# A nanobody on a MoaD/ThiS family protein: reading the interface one mutant at a time

The target is a bacterial MoaD/ThiS family protein, a small fold whose relatives carry sulfur on a C-terminal Gly-Gly tail. The binder is a nanobody, numbered here sequentially along its chain. Structures and binding effects alike are computed: each effect is read from how a structure prediction model scores the interface, and nothing is measured.

The target's sequence: MTIRVLNYIYDDKRELTIEADAPLRVRDILNRASIPLDLFGMAIAGGKVLLLDDLVPPGSEVRLIPPVGGG

The starting nanobody's sequence: QVQLQESGGGLVQPGGSLRLSCAASGFIDDIVLMRWYRQAPGEEREFVAFIIMIGDLTNYADSVKGRFTISRDNGKNTLYLQMNSLKPEDTAVYFCVAYLDTPDTSWGQGTQVTVSS

Co-folded model of the target and the binder:
Amino acid sequence: MTIRVLNYIYDDKRELTIEADAPLRVRDILNRASIPLDLFGMAIAGGKVLLLDDLVPPGSEVRLIPPVGGG
Amino acid sequence: QVQLQESGGGLVQPGGSLRLSCAASGFIDDIVLMRWYRQAPGEEREFVAFIIMIGDLTNYADSVKGRFTISRDNGKNTLYLQMNSLKPEDTAVYFCVAYLDTPDTSWGQGTQVTVSS
């Protein structure tokens, strides 16, 4: 099964597919996509906001969002 | 498919203000994030600000923090960039960009901002 990753952090490399048979943490997805953790703000999957240790189930889409302001 | 139309650019003195608009039409509910970029002649395109449609969360380049504000209207089809305390270094063509829930990206044509004494 796969996780479809849509990248909004960079203007290029907008899409990546990851092979996954079990849920992955957002941090593991970032590592597989070669995205430094300090460029990550939040992820969106299933209409929910996910942080680094939240799980993304196989067969889902996840959107990676850069850090947002205020601090 | 989303179409973007920018307006509000012009000539302004240092210290002045301008408000840029970017009107979006088409499948606007598919937009996840919108950005403003700027590009001066002979330079690389520079990030200015973005807004995420969920929750209207924003961020800015360090060079514009405290001077520029990105926002959108209640109808959610127009993006704004309020530019205050303008400097000659802000002179550029400003582009709005929409990032969809697919890998598709839509660019505006750009609007010129010129800050000169």
């Amino acid at each position: 099964m796969t996780i479809r990753v849509l990248n909004y952090i960079y203007d290029d490399k907008r899409e990546l597919t990851i092979e996954a048979d079990a849920p992955l943490r957002v941090r593991d997805i970032l590592n597989r996509a070669s995205i430094p953790l300090d460029l990550f703000g939040m992820a969106i999957a299933g209409g929910k906001v996910l942080l680094l240790d939240d799980l993304v189930p196989p067969g889902s889409e996840v959107r990676l969002i850069p850090p947002v302001g205020g601090g | 498919q989303v179409q973007l139309q920018e307006s509000g650019g012009g000539l302004v003195q240092p210290g002045g203000s301008l408000r840029l608009s970017c009107a979006a039409s088409g499948f606007i509910d598919d937009i996840v994030l919108m950005r403003w970029y700027r590009q001066a002649p002979g330079e690389e395109r520079e990030f200015v600000a973005f807004i995420i449609m969920i929750g209207d969360l924003t961020n800015y380049a360090d060079s514009v923090k405290g001077r520029f504000t990105i926002s959108r209207d209640n109808g959610k089809n127009t993006l704004y960039l309020q530019m205050n305390s303008l400097k000659p270094e802000d002179t550029a063509v400003y582009f709005c960009v929409a990032y969809l829930d697919t890998p598709d990206t839509s660019w505006g044509q750009g609007t010129q901002v010129t800050v000169s004494s």

How does this nanobody sit? In the model, CDR1 lies over the target's Tyr8, where the binder's Arg35 also forms a salt bridge with Asp11. CDR2 runs along the tail: Phe50, Ile52 and Leu57 pack around Val68, Asn59 hydrogen-bonds to the backbone of Pro67, and Thr58 pairs backbone to backbone with Gly69. CDR3 covers the other side, with Tyr99 on Tyr8 and Arg14, and Pro103 on Leu6 and Glu15. The target thus offers greasy patches, a flexible glycine tail and scattered charges. Which side chains suit each?

## F50L, I52S and Y99V

What happens when CDR2 takes F50L and I52S while CDR3 takes Y99V? A large predicted loss follows, and the starting design remains the current lead. Phe50 packs on Pro66 and Val68, Ile52 on Ile65 and Val68, and Tyr99 on Tyr8 and Arg14 with a hydrogen bond to Asp11. The mutant has no reliable pose, so its new contacts are unknown. Probably the loss of aromatic and greasy surface matters, though the three mutations cannot be separated.

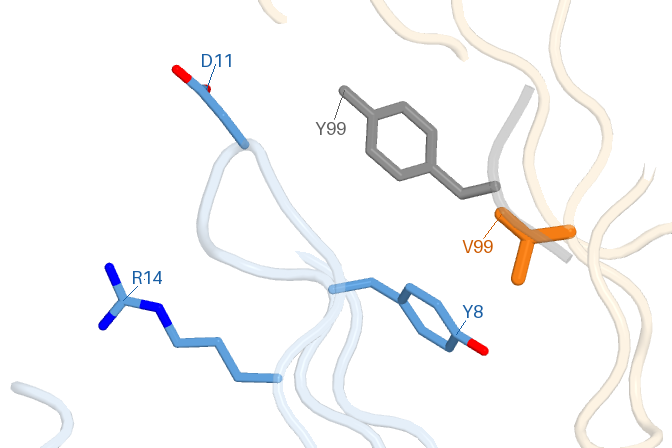
Close-up of Y99V, with the old side chain gray, the new one orange, and the target's Tyr8, Asp11 and Arg14 blue. These views use one predicted model apiece and draw its polar contacts as dashes; only those that persist from model to model count as bonds in the text.

## D29S, M53L and D101L

Can the loops accept D29S in CDR1, M53L in CDR2 and D101L in CDR3? This mutant is expected to hurt binding badly; the current lead stands. Asp29 and Met53 have no steady contact with the target, while Asp101 uses its backbone to hydrogen-bond to Arg63. The model cannot place the mutant with confidence. Leucine removes a negative charge near Arg63, which may contribute, but the blame cannot be assigned.

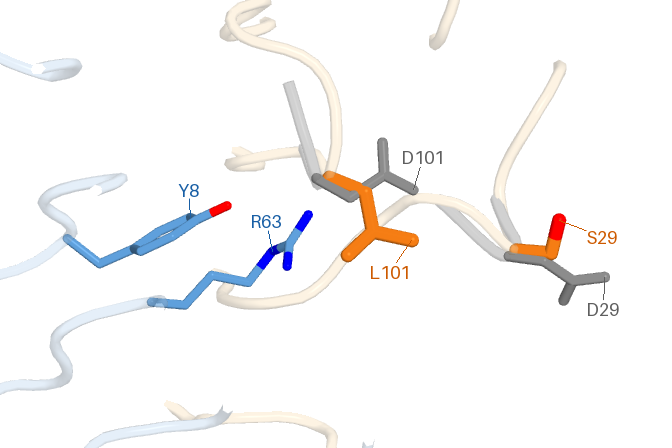
Close-up of D101L and D29S, the variant laid onto the earlier design's pose, with the target's Tyr8 and Arg63.

## F50E and Y99S

What if CDR2 gains an acid through F50E and CDR3 shrinks through Y99S? Predicted affinity decreases, and the current lead is kept. Glu50 does find partners, a salt bridge with Arg63 and a hydrogen bond to Tyr8, but the whole pose changes. Phe50's packing on Pro66 and Val68 is gone, and Ser99 only grazes Gly47 where Tyr99 had covered Tyr8 and Arg14. The new salt bridge apparently does not repay the lost packing.

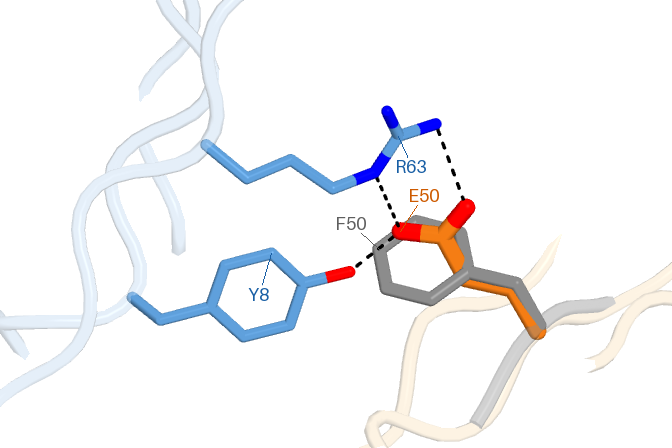
Close-up of F50E, the old binder laid onto the new pose, with the target's Tyr8 and Arg63.

## I52W and Y99F

Does more aromatic bulk in CDR2, I52W, combine well with Y99F in CDR3? The prediction is a large loss, so the current lead is unchanged. Ile52 fits against Ile65 and Val68; Tyr99 packs on Tyr8 and Arg14 and hydrogen-bonds to Asp11. No trustworthy pose emerges for the mutant. Phenylalanine keeps the ring but lacks the hydroxyl, and tryptophan is much larger than isoleucine; either could be the trouble.

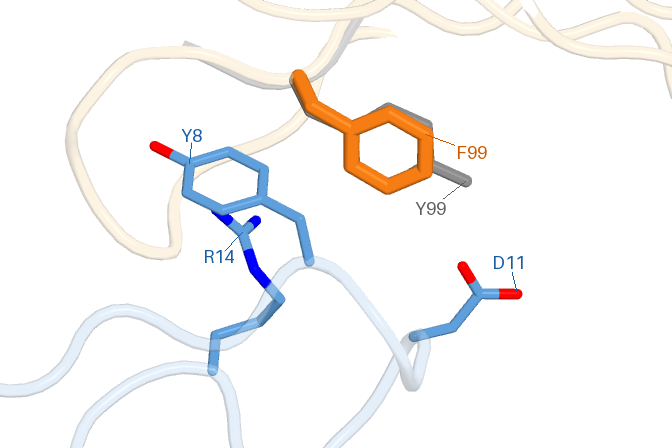
Close-up of Y99F, the variant laid onto the earlier design's pose, with the target's Tyr8, Asp11 and Arg14.

## I54L, L57R and T58Y

How does CDR2 respond to I54L, L57R and T58Y made together? A predicted gain results, and this mutant becomes the current lead. Leu54 now packs on Ile44, which Ile54 only brushed. Arg57 reaches Met42 as well as Val68, and Tyr58 keeps the backbone pairing with Gly69 while adding contact with Gly70. Ile52's packing on Val68 and Asp101's backbone hydrogen bond to Arg63 are lost. The broader contact surface likely helps, but no single mutation earns the credit.

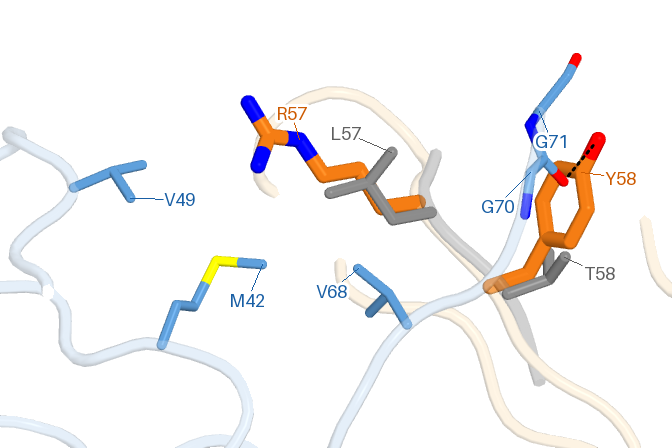
Close-up of T58Y and L57R, with the target's Met42, Val49, Val68, Gly70 and Gly71.

## N59K and D101A

Would a lysine in CDR2, N59K, work alongside D101A in CDR3? Predicted affinity decreases sharply, and the current lead holds. Asn59 hydrogen-bonds to the backbone of Pro67 and packs on Val68; Asp101 lies lightly against Leu6, Tyr8 and Arg63. The mutant's pose is too uncertain to read. Lysine swaps a compact, neutral side chain for a long charged one, a plausible but unisolated cause.

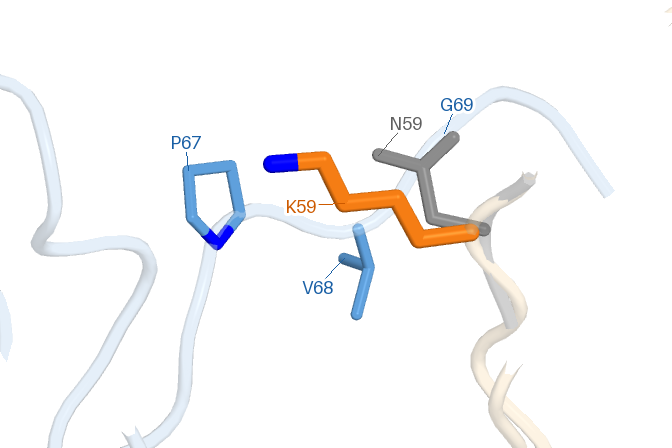
Close-up of N59K, the variant laid onto the earlier design's pose, with the target's Pro67, Val68 and Gly69.

## R35K, L54F and D101Y

Can R35K in CDR1 keep its role while CDR2 takes L54F and CDR3 takes D101Y? It is expected to hurt binding a great deal, leaving the current lead in place. Arg35 hydrogen-bonds to the backbone of Tyr8 and forms a salt bridge with Asp11, Leu54 packs on Ile44, and Asp101 makes light contacts around Arg63. The model settles on no dependable arrangement. Lysine preserves the charge at 35, so charge alone there cannot explain the result; the added bulk at 54 and 101 may matter.

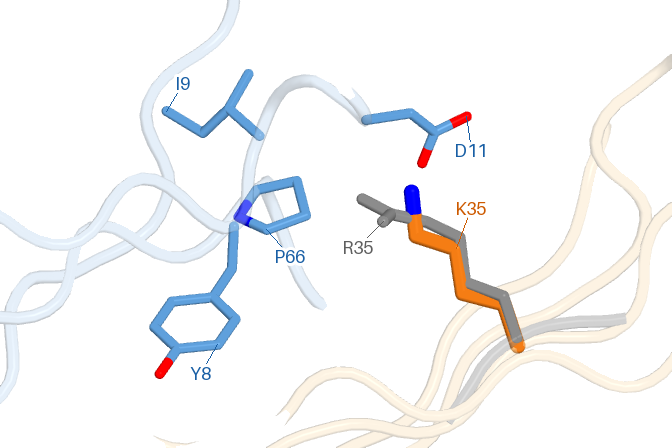
Close-up of R35K, the variant laid onto the earlier design's pose, with the target's Tyr8, Ile9, Asp11 and Pro66.

## R57L and Y58T

What if two CDR2 positions return to their starting residues, through R57L and Y58T? This brings a predicted loss, and the current lead is retained. Leu57 still packs on Val68 but gives up Met42. Thr58 still pairs with Gly69 through its backbone but no longer packs on Gly70. Ile52 regains Val68, evidently too little to compensate. The smaller reach of both side chains is a reasonable explanation, and it supports at least one of Arg57 and Tyr58.

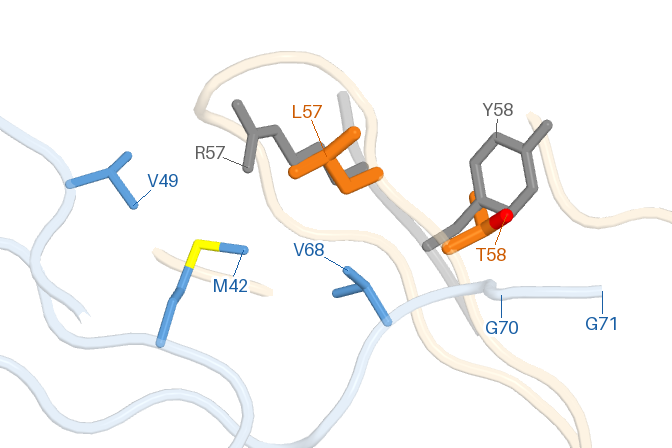
Close-up of Y58T and R57L, with the target's Met42, Val49, Val68, Gly70 and Gly71.

## F50V and I52V

Can CDR2 be trimmed at two greasy positions, with F50V and I52V? The mutant is expected to help, and it takes over as the current lead. The contacts alone do not explain why. Val50 merely brushes Val68, where Phe50 had packed on Pro66 and Val68; Val52 exchanges Met42 for Val68 while keeping Ile65; and Pro103 loses Leu6. Perhaps the smaller side chains fit with less crowding.

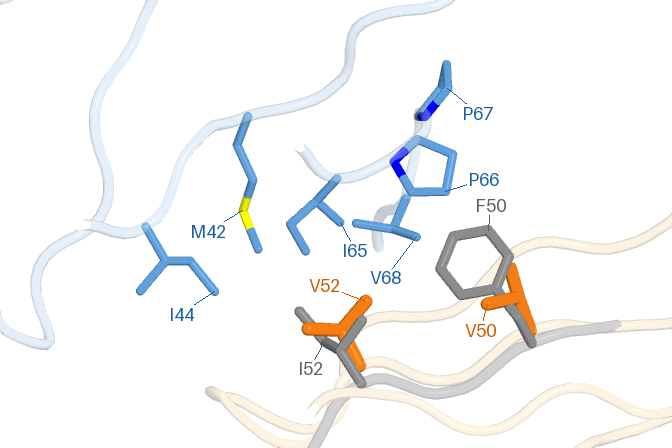
Close-up of I52V and F50V, with the target's Met42, Ile44, Ile65, Pro66, Pro67 and Val68.

## V32H and N59K

What do V32H in CDR1 and N59K in CDR2 do as a pair? A large predicted loss is the answer; the current lead survives. Val32 packs on Tyr8 and Arg63, and Asn59 packs on Pro67 and Val68 while hydrogen-bonding to the backbone of Pro67. With no credible pose, the new contacts stay unknown. Lysine again brings length and charge in place of the small asparagine, but histidine could share the fault.

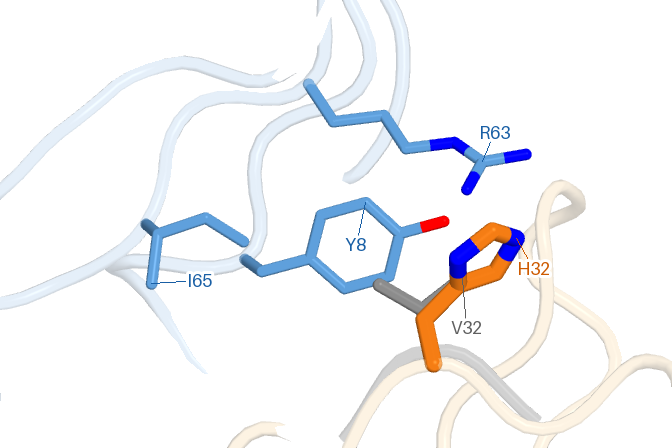
Close-up of V32H, the variant laid onto the earlier design's pose, with the target's Tyr8, Arg63 and Ile65.

## L54G and P103E

How much can change with L54G in CDR2 and P103E in CDR3? Enough for predicted affinity to fall heavily, so the current lead stays. Leu54 packs on Ile44, and glycine has no side chain to do so. Pro103 packs on Glu15 and hydrogen-bonds to Arg14 through its backbone; glutamate would bring a second negative charge near Glu15. Either change may be harmful, but the mutant yields no convincing pose to settle it.

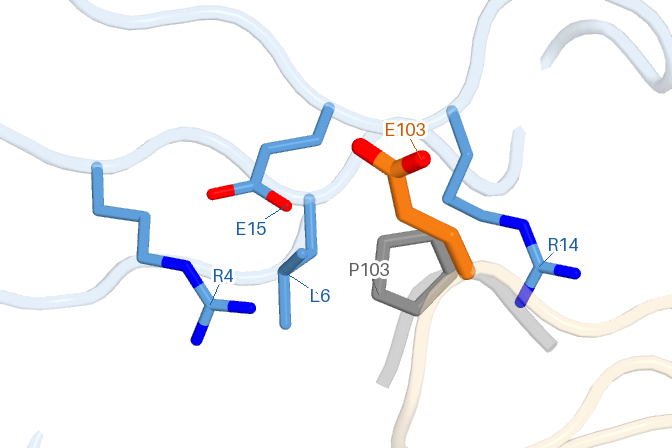
Close-up of P103E, with the target's Arg4, Leu6, Arg14 and Glu15.

## Y58D, Y99R and D104E

Do charges serve better in Y58D, Y99R and D104E, the first in CDR2 and the others in CDR3? The model predicts a large loss, and the current lead is untouched. Asp58 keeps the backbone pairing with Gly69 but loses Tyr58's packing on Gly70. Arg99 hydrogen-bonds to the backbone of Asn7 and Tyr10 and packs on Tyr8 and Asp11, yet Tyr99's contact with Arg14 disappears. Glu104 loses Asp104's light touch on Arg14. Losing two aromatic side chains probably costs more than the new polar contacts return.

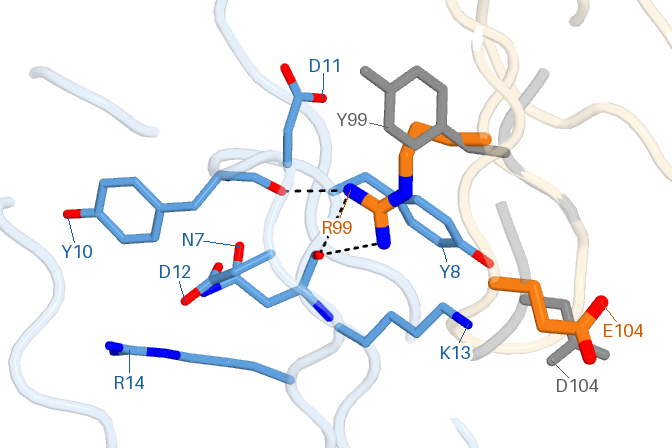
Close-up of Y99R and D104E, with the target's Asn7, Tyr8, Tyr10, Asp11, Asp12, Lys13 and Arg14.

## R57L and Y58I

Could greasy side chains serve CDR2 through R57L and Y58I? Predicted affinity decreases, and the current lead continues. Leu57 retains both Met42 and Val68, so those contacts cannot account for the drop. Ile58 keeps the backbone pairing with Gly69 but not the packing on Gly70. The missing aromatic ring is one likely factor; losing arginine's charge may be another.

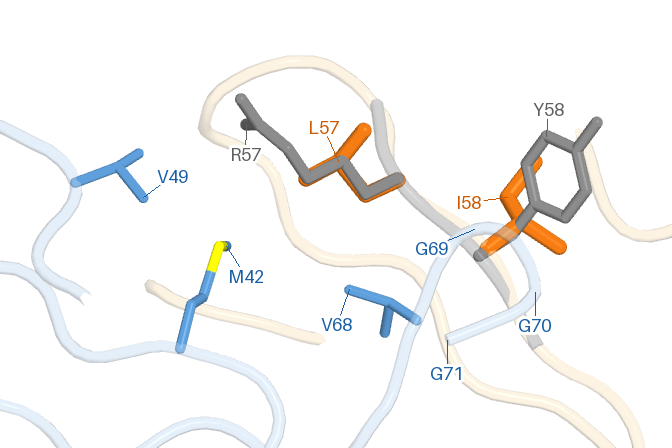
Close-up of R57L and Y58I, with the target's Met42, Val49, Val68, Gly69, Gly70 and Gly71.

## D56E, L100G and D101L

What follows from D56E in CDR2 with L100G and D101L in CDR3? A predicted loss, with the current lead preserved. Yet the contacts hardly move: residue 56 stays at the glycine tail's edge, Gly100 keeps the backbone hydrogen bond to Tyr8, and Leu101 touches the same residues as Asp101. Contacts do not explain the result, though removing Asp101's negative charge near Arg63 could play a part.

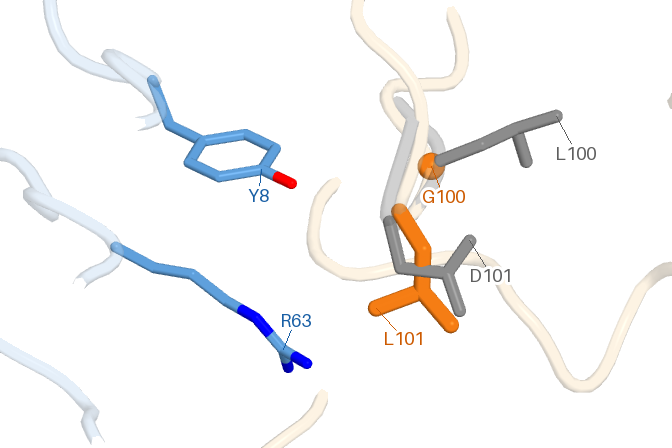
Close-up of D101L and L100G, with the target's Tyr8 and Arg63.

## V32D and L33M

What if neighboring CDR1 residues change through V32D and L33M? There is a large predicted gain, and this mutant becomes the current lead. Asp32 keeps Val32's packing on Tyr8 and Arg63 and adds a hydrogen bond to Tyr8 and a salt bridge with Arg63. Met33 extends from Tyr8 to Ile65 and Pro66. Elsewhere, Asp101 gains a salt bridge with Arg4, while Val52 loses Ile65 and Leu100 its backbone hydrogen bond to Tyr8. Opposite charges at Asp32 and Arg63 are a likely contributor, but Met33 may share the credit.

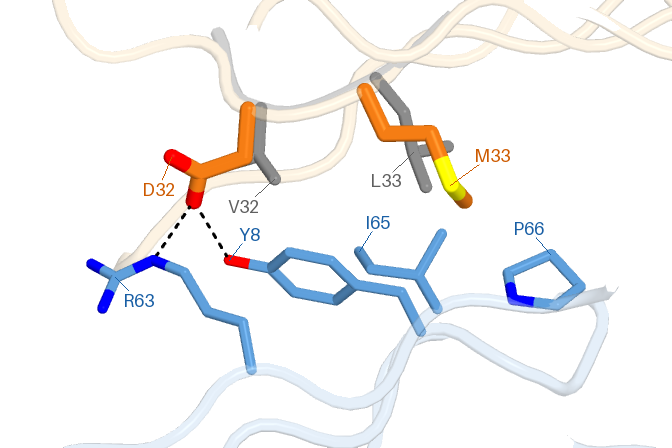
Close-up of V32D and L33M, with the target's Tyr8, Arg63, Ile65 and Pro66.

## L100W and P103D

Can CDR3 do more with L100W and P103D? The mutant is expected to hurt, so the current lead remains. This is surprising from the contacts: Trp100 gains backbone hydrogen bonds to Tyr8 and Lys13, and Asp103 gains one to Lys13. Asp101, however, trades its salt bridge with Arg4 for one with Arg63, and Val50 loses Val68. The rearrangement may cost more than it gives, but the contacts do not settle it.

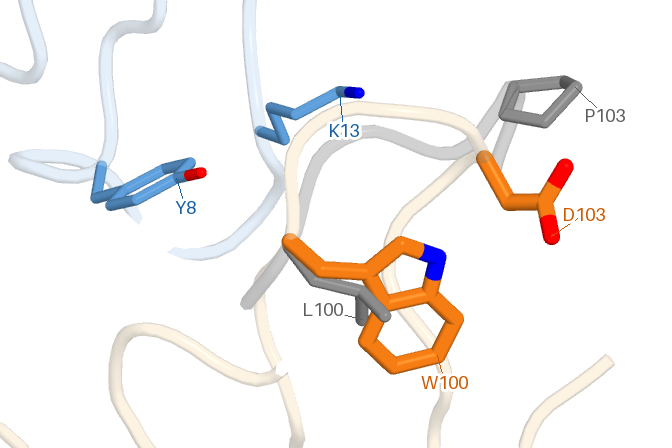
Close-up of L100W and P103D, with the target's Tyr8 and Lys13.

## M33I and L54A

Are smaller greasy residues sufficient in M33I, in CDR1, and L54A, in CDR2? Together they produce a large predicted loss, and the current lead persists. Met33 packs on Tyr8, Ile65 and Pro66; Leu54 packs on Ile44. The model finds no pose worth trusting. Alanine offers less greasy surface than leucine, and isoleucine is shorter than methionine, so reduced reach is a fair inference for the pair.

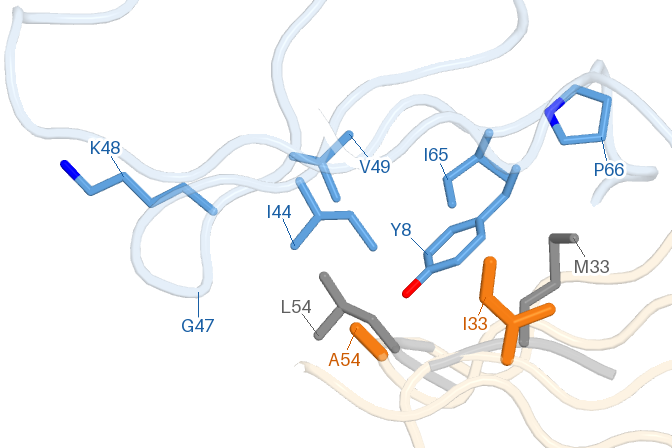
Close-up of M33I and L54A, with the target's Tyr8, Ile44, Gly47, Lys48, Val49, Ile65 and Pro66.

## D32V and D56Y

What becomes of the interface with D32V in CDR1 and D56Y in CDR2? Predicted affinity drops steeply, and the current lead is kept. Val32 still packs on Tyr8 and Arg63 but loses the hydrogen bond and salt bridge. Tyr56 only brushes Gly69, as Asp56 brushed Gly71. Arg35 and Tyr99 gain contacts with Asp11, yet the prediction still falls. Losing the charge pair with Arg63 is the likeliest reason, although D56Y is not ruled out.

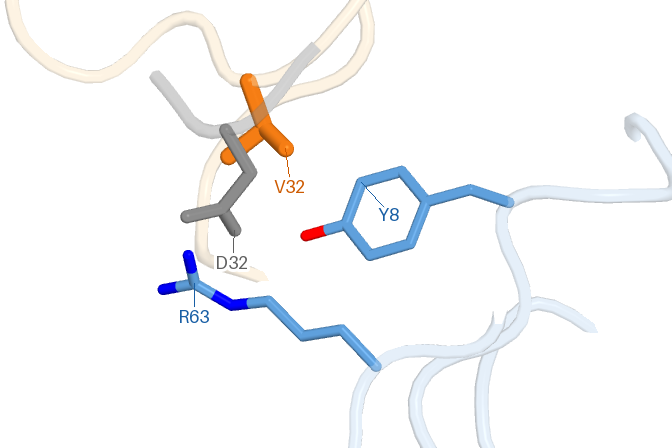
Close-up of D32V, with the target's Tyr8 and Arg63.

## The final design

The overall best is the mutant that introduced V32D and L33M, carrying the earlier I54L, L57R, T58Y, F50V and I52V as well. Its predicted gain over the starting design is large, and its modelled interface is confident.

The final nanobody's sequence: QVQLQESGGGLVQPGGSLRLSCAASGFIDDIDMMRWYRQAPGEEREFVAVIVMLGDRYNYADSVKGRFTISRDNGKNTLYLQMNSLKPEDTAVYFCVAYLDTPDTSWGQGTQVTVSS

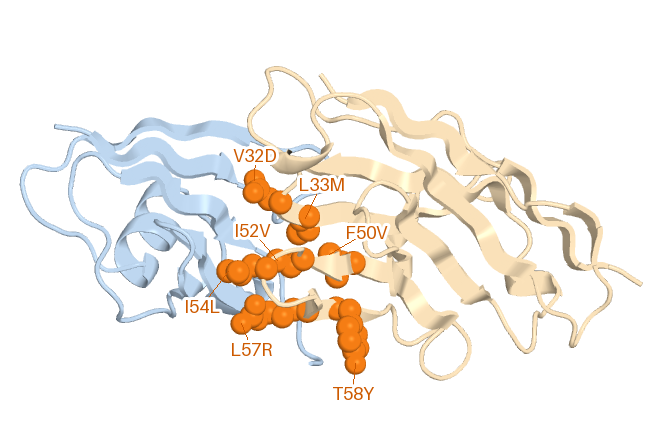
The whole final complex, target pale blue and binder pale orange, with side chains that differ from the start as orange spheres.

## What this target wants from a binder

Which positions carry the interface? In CDR1, the predictions favor an acid at 32, facing the target's Arg63 and Tyr8, and a long, flexible greasy side chain at 33, over Tyr8, Ile65 and Pro66. Arg35 hydrogen-bonds to the backbone of Tyr8, Ile9 and Tyr10; lysine there appears only in a losing trio, so keeping arginine is the cautious choice.

CDR2 favors valines at 50 and 52 as a pair, leucine at 54 against Ile44, arginine at 57 along Met42 and Val68, and tyrosine at 58 beside Gly70. Threonine, isoleucine and aspartate at 58 all accompany losses, always with other mutations. Asn59 suits the backbone of Pro67, and both lysine mutants there fare badly.

In CDR3, Tyr99 serves Tyr8 and Asp11; valine, serine, phenylalanine and arginine all appear in losing mutants. Asp101 pairs with Arg4, though it also sits near Glu15 and Glu61, and none of its replacements accompanies a gain. Pro103 is best left alone, since neither acid tried there helps.

What should a designer avoid? The predictions disfavor stripping greasy surface at 54, placing lysine at 59, and trusting a new salt bridge to excuse a displaced pose, as with Glu50. Most mutations came in company, so these are leanings rather than proofs, and whether the final design truly binds remains unknown.